Recognition of a LytR/AlgR response regulator by a helical minibinder

The target is a transcription factor of the LytR/AlgR response regulator family, from Spirosomataceae.

Target sequence: MKTNSSKCCSRSLSLSKAKGFVHLGGRLHENPENISLLKADINYTHIYFTDGSHKLVATTLGILEKRLPKNFFRVNRSTVVSLKNIRPSENEDQIFGEKGGAIRISRRRKEAFKMQYQKFKQA

Starting binder, 63 residues: QIYFFSKSDPAYKFFYQLYQEFKKSGSEESYKIAMEDMKDAPPEDKEKYKALFDELYKEFRNQ

Structure prediction before any mutation:
């Protein structure tokens, strides 16, 4: 039997050392450019990718938030967005995600979001 | 004993995702990957997942 079969189990495991990849939980590491949105679900986190796929990890949103680069922003208790992958709304209390769904910005985070989004757009 | 999970429960969704990845090969390596992926899950959920996975791995190994 060829030992090559063990390396075919999961390509993502060997990529953990790739430059700029973020540890998302277990053996899953990912290029943050591929992450659109993260959503908490109790002690689990749904991670939505730009290609339309998603994964659920046992790592909490709070932990993941600390691992993510500066272009990610926590807009409410359950949601972290990639500032690259949102669209502004006429309603100041929300933004649109990549799939077009409305994402609400909590009252306490609205001013910080405005400042960070303007800073992000000017960089 | 197997406890029923609600389909809306993230514990069910997470377990089902692990199961789907495991069944692609059912190998000792994929079992180890599943164990690593559940490492940070709440302890109560980990106990349930491990019990279920041990039965699945036993069944898969005996095919």
């Amino acid at each position: 039997m060829k030992t090559n079969s063990s390396k075919c189990c999961s390509r993502s495991l060997s990529l953990s050392k790739a430059k700029g990849f973020v540890h998302l939980g277990g053996r899953l590491h990912e290029n943050p450019e591929n992450i659109s949105l993260l959503k908490a679900d109790i002690n689990y986190t749904h991670i939505y990718f730009t290609d339309g796929s998603h994964k659920l990890v046992a790592t909490t949103l709070g932990i993941l938030e600390k691992r993510l680069p500066k272009n990610f922003f926590r807009v409410n208790r359950s949601t972290v967005v990639s500032l690259k992958n949102i669209r502004p709304s006429e309603n100041e209390d929300q933004i649109f995600g990549e799939k077009g769904g409305a994402i609400r910005i909590s009252r306490r985070r609205k001013e910080a979001f405005k400042m960070q989004y303007q800073k992000f757009k000017q960089a | 004993q197997i406890y029923f999970f609600s389909k809306s429960d993230p514990a069910y969704k997470f377990f089902y995702q692990l199961y789907q990845e495991f069944k692609k090969s059912g190998s000792e390596e994929s079992y180890k990957i599943a164990m690593e992926d559940m490492k940070d899950a709440p302890p109560e959920d980990k106990e349930k997942y491990k019990a279920l996975f041990d039965e699945l791995y036993k069944e898969f190994r005996n095919q």

The site on the target comprises strand residues G25, D41, Y44, K55, L56 and V57 and loop residues G26, R27, I42, N43, A58 and T59, a mixture of nonpolar surface, charges and exposed backbone. All structures and outcomes here come from computation rather than experiment. Each mutant is compared with the parent sequence, meaning the best design up to that point. Substitutions always refer to the binder.

1. Q17E and A41N. Binder Q17, in helix 1, lies against target L56 and hydrogen-bonds to its backbone, while loop residue A41 grazes target Y44 and A58. The pair is predicted to impair binding severely, and no reliable pose emerges. Glutamate cannot donate a hydrogen bond as glutamine does, and asparagine may crowd the loop; either could be responsible.

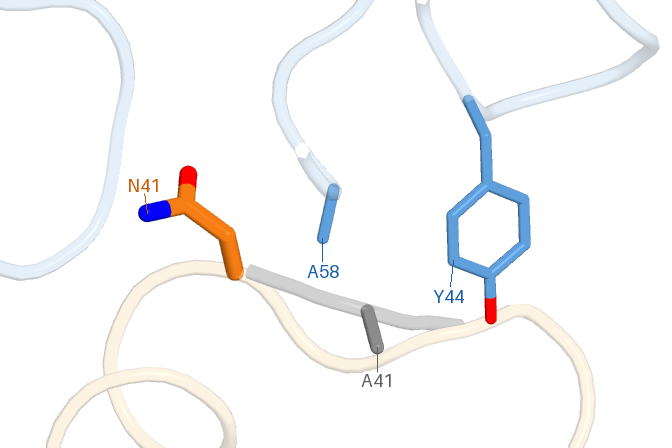
A41N, laid onto the parent's pose near target Y44 and A58, with the old side chain gray, the new one orange and target residues blue. Throughout, dashed lines are the polar contacts of just the one model drawn; the text counts only contacts that most of the models share.

2. P10N and D37N. Binder P10, in helix 1, rests on target D41, I42 and Y44, and D37, in helix 2, hydrogen-bonds to the backbone of target R27. Predicted binding is greatly impaired. N37 keeps the backbone bond. N10 hydrogen-bonds to target D41 and touches L56 but leaves I42 and Y44, while binder E36 loses target G26. The new polar contact may be poor compensation for proline's packing.

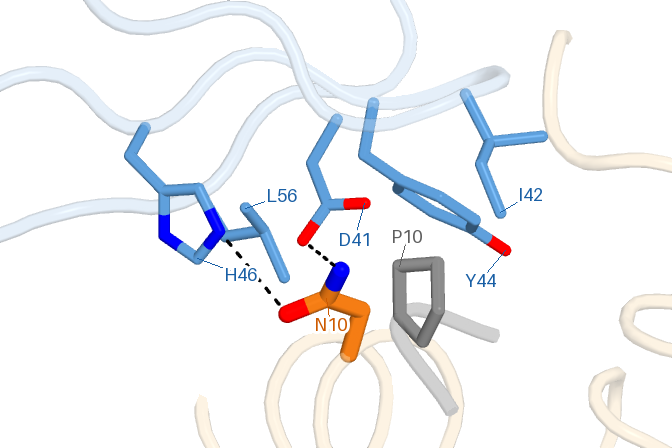
P10N beside target D41, I42, Y44, H46 and L56.

3. F14I and I33V. Binder F14, in helix 1, spans target Y44, L56, V57 and A58; I33, in helix 2, meets target L13 and R27. The mutant is predicted to impair binding sharply, and its placement is uncertain. Both side chains shrink, and isoleucine probably cannot cover the patch that the flat aromatic ring does.

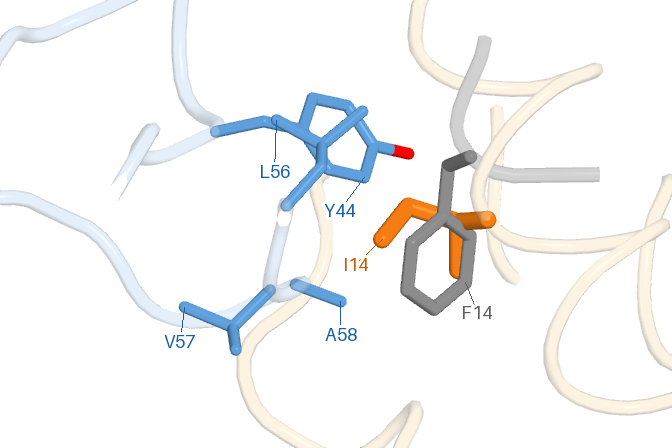
F14I with target Y44, L56, V57 and A58.

4. A11Y and E29V. Binder A11, in helix 1, brushes target Y44, and E29, in helix 2, forms a salt bridge with target R27. A large impairment of binding is predicted, with no dependable pose. Tyrosine may be too bulky so near target Y44, although the lost charge could also contribute.

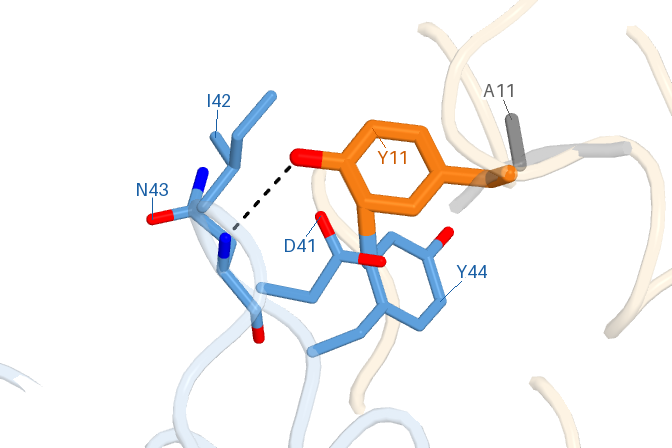
A11Y near target D41, I42, N43 and Y44.

5. E29K and D45Y. Binder E29 pairs with target R27, and D45, in helix 3, hydrogen-bonds to target Y44. These substitutions are predicted to impair binding heavily, leaving the arrangement of the complex unresolved. Lysine would put a like charge near the arginine, and tyrosine replaces a compact hydrogen-bond acceptor with a large ring.

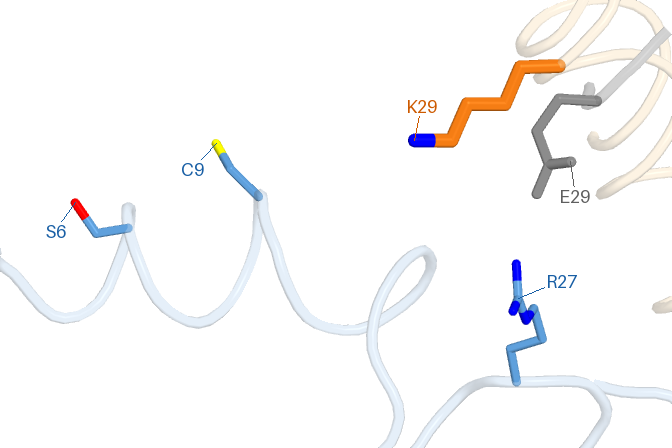
E29K near target S6, C9 and R27.

6. S8T and D45N. Binder S8 is a loop residue without a lasting target contact, whereas D45 bonds to target Y44. Binding is predicted to be much impaired. T8 stays clear of the target, and N45 only grazes Y44. Binder K13 and D40 gain contacts, but E36 leaves target G26 and R27. The lost hydrogen bond is a likely cause, since an amide accepts a tyrosine hydroxyl less strongly than a carboxylate does.

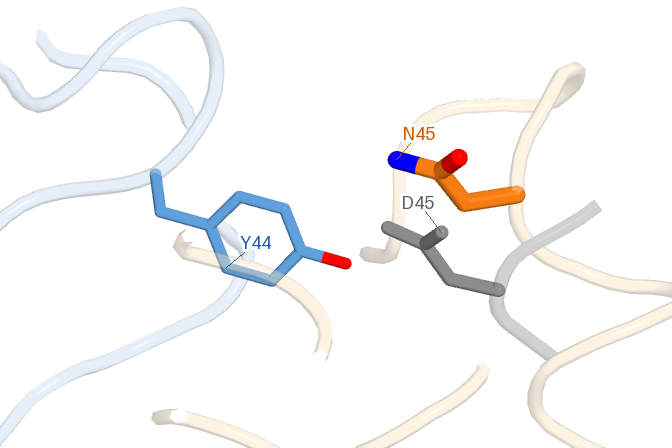
D45N beside target Y44.

7. Y19R and I33D. Binder Y19, in helix 1, has no persistent target contact; I33 lies against target L13 and R27. Predicted binding is essentially unchanged, and the parent sequence stays. R19 also makes no lasting contact. D33 gives up target L13 and forms a salt bridge with R27, while binder E29 loses its own, so one ion pair may simply replace another.

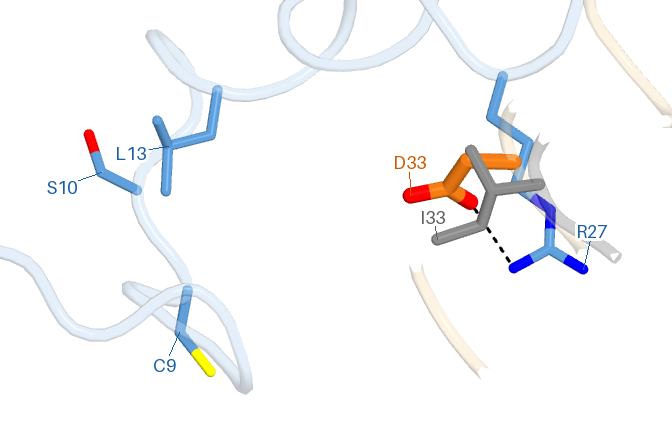
I33D with target C9, S10, L13 and R27.

8. D40R and P42Y. Both lie in the binder loop between helices 2 and 3, where D40 lightly touches target A58 and T59 and P42 rests on target N43 and Y44. The combination is predicted to impair binding drastically and yields no trustworthy pose. Two large side chains, one reversing a charge, may be more than this loop can accommodate.

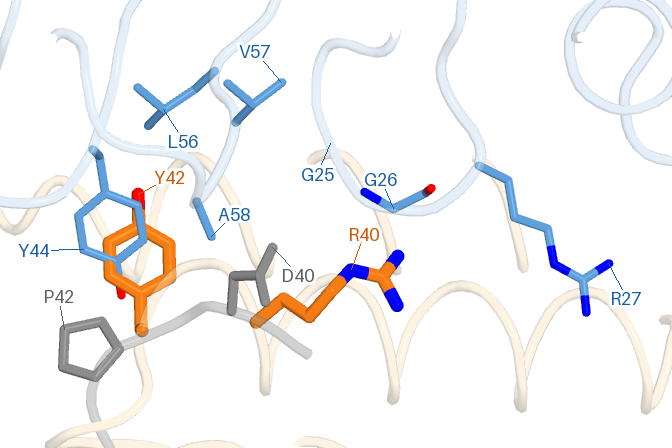
P42Y and D40R, laid onto the parent's pose near target G25, G26, R27, Y44, L56, V57 and A58.

9. P10Y and D45E. Binder P10 sits on target D41, I42 and Y44, and D45 bonds to that same tyrosine. The prediction is for greatly impaired binding. Yet E45 keeps the hydrogen bond, and Y10 spreads over target A40, D41, Y44, H46 and L56, leaving I42. Target D41 also gains hydrogen bonds from the Y10 backbone and binder S8. These contacts do not explain the loss, and they show that a broader footprint need not be a better one.

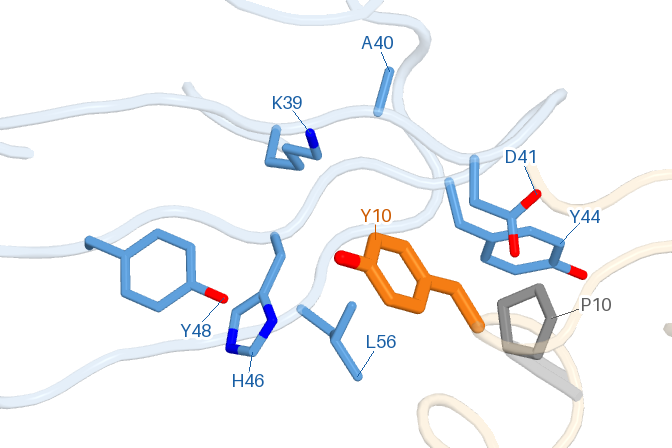
P10Y among target K39, A40, D41, Y44, H46, Y48 and L56.

10. S27A and P42I. Binder S27, in a loop, makes no regular target contact, and P42 lies on target N43 and Y44. This mutant is predicted to impair binding markedly. A27 stays off the target, and binder I42 retains only target N43. Binder D40 gains a hydrogen bond to target T59, but I33 loses target R27. The lost packing may matter, or removing the serine may disturb the binder's own loop.

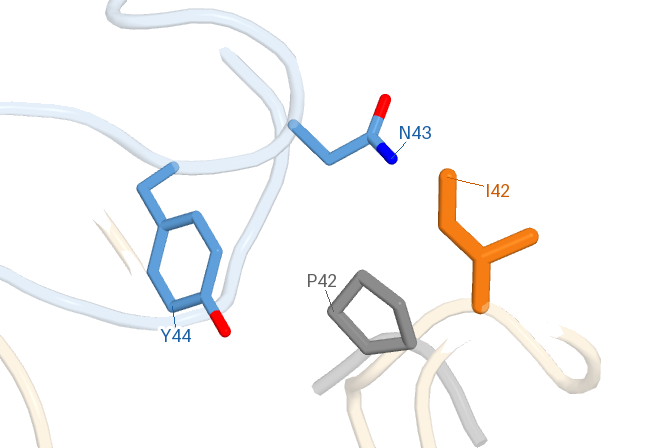
P42I beside target N43 and Y44.

11. I33E and Y49L. Binder I33 touches target L13 and R27, and Y49, in helix 3, hydrogen-bonds to target Y44. The pair is predicted to improve binding, and the mutant becomes the parent sequence. E33 engages target R27 through packing, a salt bridge and a backbone hydrogen bond, while L49 merely brushes Y44. Binder D37 now pairs with target R27, and K13 with target D41, although E29 loses its bridge and E36 leaves target G26. Better charge pairing around the arginine is a plausible reason, but the leucine may share the credit.

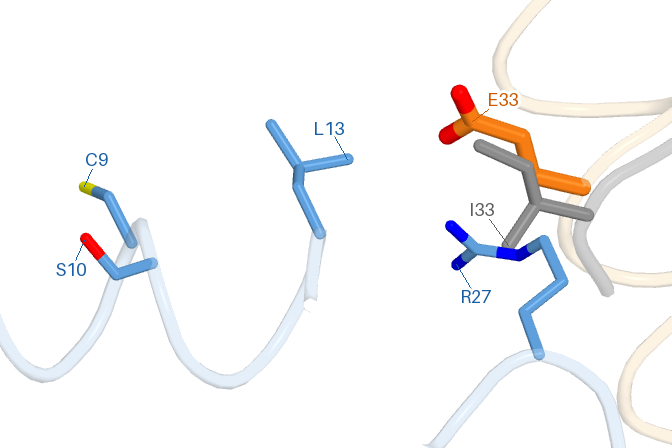
I33E with target C9, S10, L13 and R27.

12. K13P and Q17L. In helix 1 of the new parent sequence, K13 pairs with target D41, and Q17 touches target K55 and L56 and bonds to the L56 backbone. Predicted binding is severely impaired. Both new residues contact target L56, but the salt bridge and hydrogen bond disappear. Nonpolar contact seems an inadequate replacement, and proline may also distort the helix.

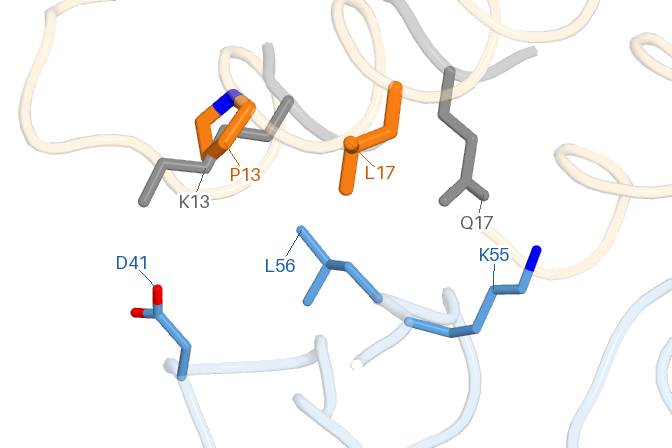
Q17L and K13P near target D41, K55 and L56.

13. E33Q and P42I. Binder E33 holds target R27 by packing, charge and a backbone hydrogen bond; P42 rests on target N43 and Y44. Together the substitutions are predicted to improve binding, and both pass into the parent sequence. Q33 keeps only its packing on target R27, binder I42 touches target N43, and D40 gains a hydrogen bond to target T59. That bond may help, but it also appeared with P42I in mutant 10, so the contacts alone do not explain the gain. The effect of P42I may depend on the surrounding sequence.

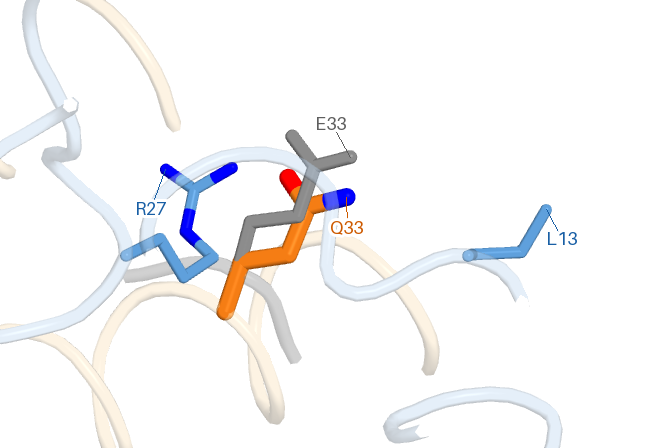
E33Q beside target L13 and R27.

14. A41G and L49F. Binder A41 grazes target Y44 and A58, and L49 grazes Y44. A steep impairment of binding is predicted. The contacts shift little: G41 loses target Y44, F49 remains peripheral, and binder D40 gains a bond to the backbone of target G26. The cause may lie within the binder, where glycine could loosen the loop or phenylalanine disturb helix packing.

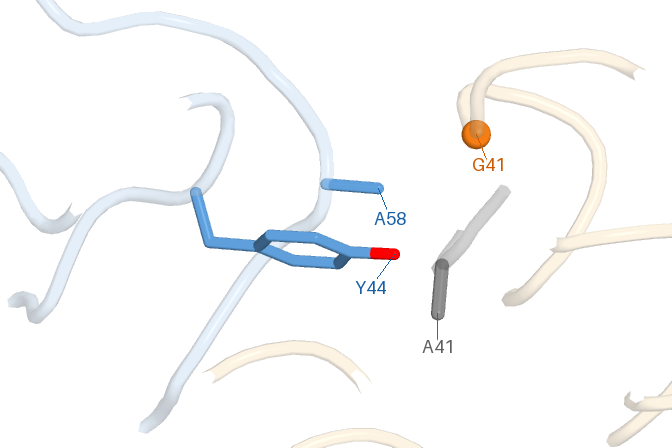
A41G near target Y44 and A58.

15. P10F and D40P. Binder P10 covers target D41, I42 and Y44, while D40 now lies against target A58 and T59 and hydrogen-bonds to the latter. The mutant is predicted to impair binding greatly, and no convincing pose is found. Proline cannot supply that side-chain bond and restricts the loop. Phenylalanine, like the earlier asparagine and tyrosine, may fit position 10 less well than the compact proline ring.

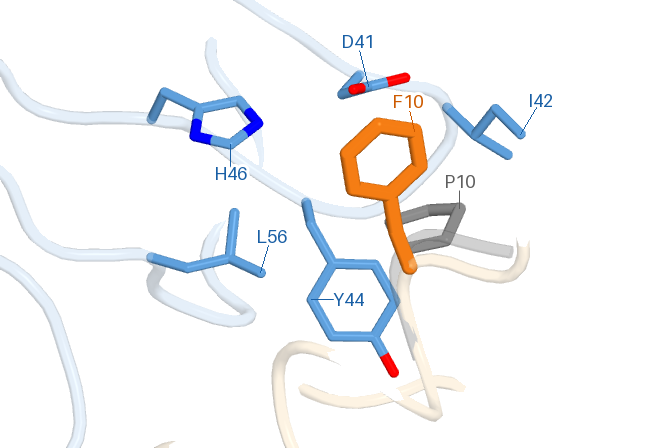
P10F among target D41, I42, Y44, H46 and L56.

16. F14Q and E36F. Binder F14 covers target Y44, L56, V57 and A58, and E36, in helix 2, lies along target R27. Binding is predicted to be strongly impaired, with the binder's position left in doubt. As in mutant 3, losing the aromatic ring at position 14 is a likely cause, though an acid near the arginine is also removed.

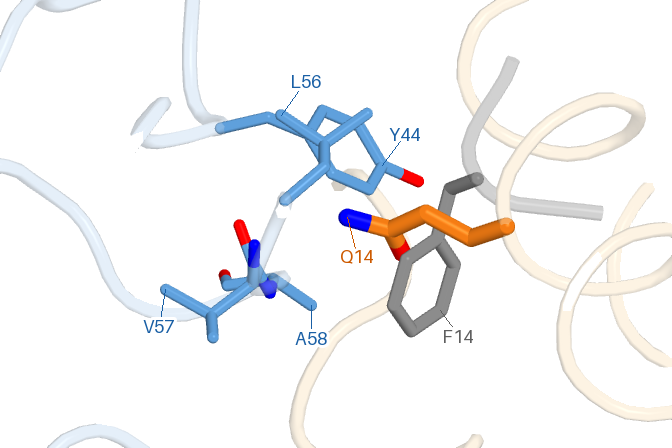
F14Q, laid onto the parent's pose beside target Y44, L56, V57 and A58.

17. E21Q and Q33V. Binder E21, in helix 1, paired with target K55 at the start but now has no stable contact; Q33 lies against target R27. The substitutions are predicted to impair binding, though less drastically than those just before. Q21 stays clear of the target and V33 still touches R27, but binder D37 loses its salt bridge to that arginine. The short, branched valine may hold the arginine less suitably.

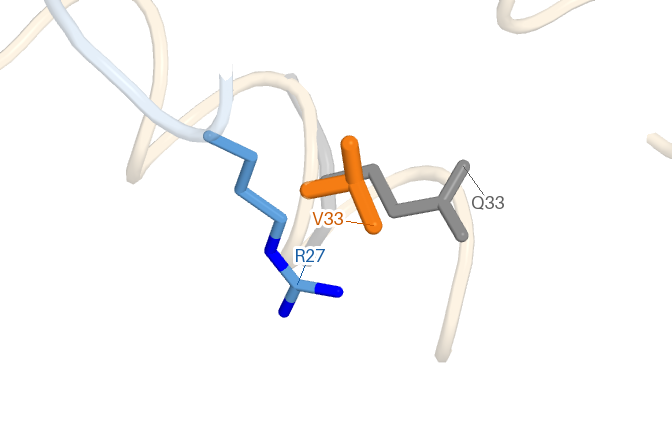
Q33V beside target R27.

18. E21Q and E36K. Binder E21 lacks a stable target contact, and E36 flanks target R27. Predicted binding is impaired. Q21 grazes target R27 and K55, and K36 still lies against R27. Removing two acids and adding a base probably suits these positive residues poorly. Because E21Q is shared with the previous mutant, it could contribute to both losses.

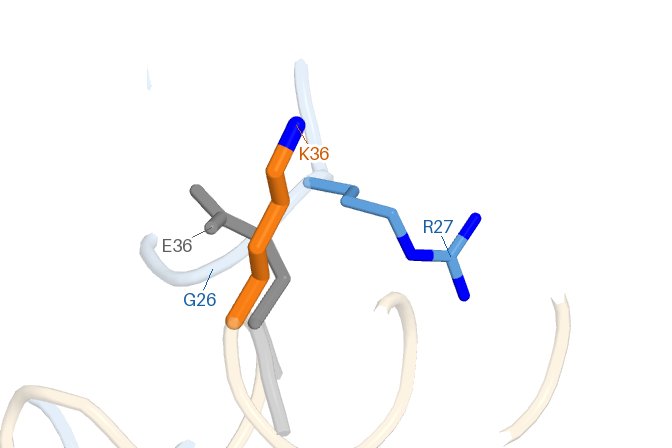
E36K near target G26 and R27.

The best design overall is mutant 13, which carries I33Q, P42I and Y49L relative to the start. It is predicted to improve binding greatly over the starting binder, and its interface is modelled with confidence.

Final sequence: QIYFFSKSDPAYKFFYQLYQEFKKSGSEESYKQAMEDMKDAIPEDKEKLKALFDELYKEFRNQ

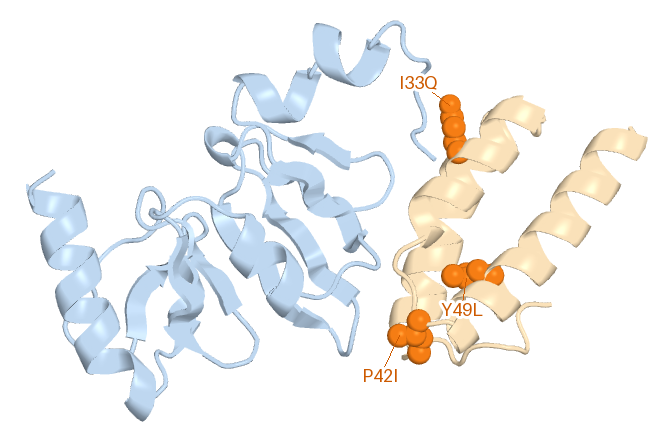
The final complex, with the target pale blue, the binder pale orange and side chains that differ from the start as orange spheres.

Since substitutions came in pairs, preferences at single positions remain inferences. In binder helix 1, the predictions favor compact P10 and A11 against target Y44, aromatic F14 across target Y44 and L56 to A58, and a glutamine at 17 bonding to the L56 backbone. Around target R27 they favor acidic E36 and D37 in helix 2, with glutamine or glutamate at binder position 33, where a salt bridge appears dispensable.

In the following binder loop, the predictions favor D40 bonding to target T59, a small A41 and, in the final context, I42 against target N43. In helix 3 they favor D45 accepting a hydrogen bond from target Y44, whereas the bond from binder Y49 can be given up. They disfavor bulky rings at binder positions 10 and 11, loss of the ring at 14, added positive charge near target R27, and new proline or glycine residues at the interface.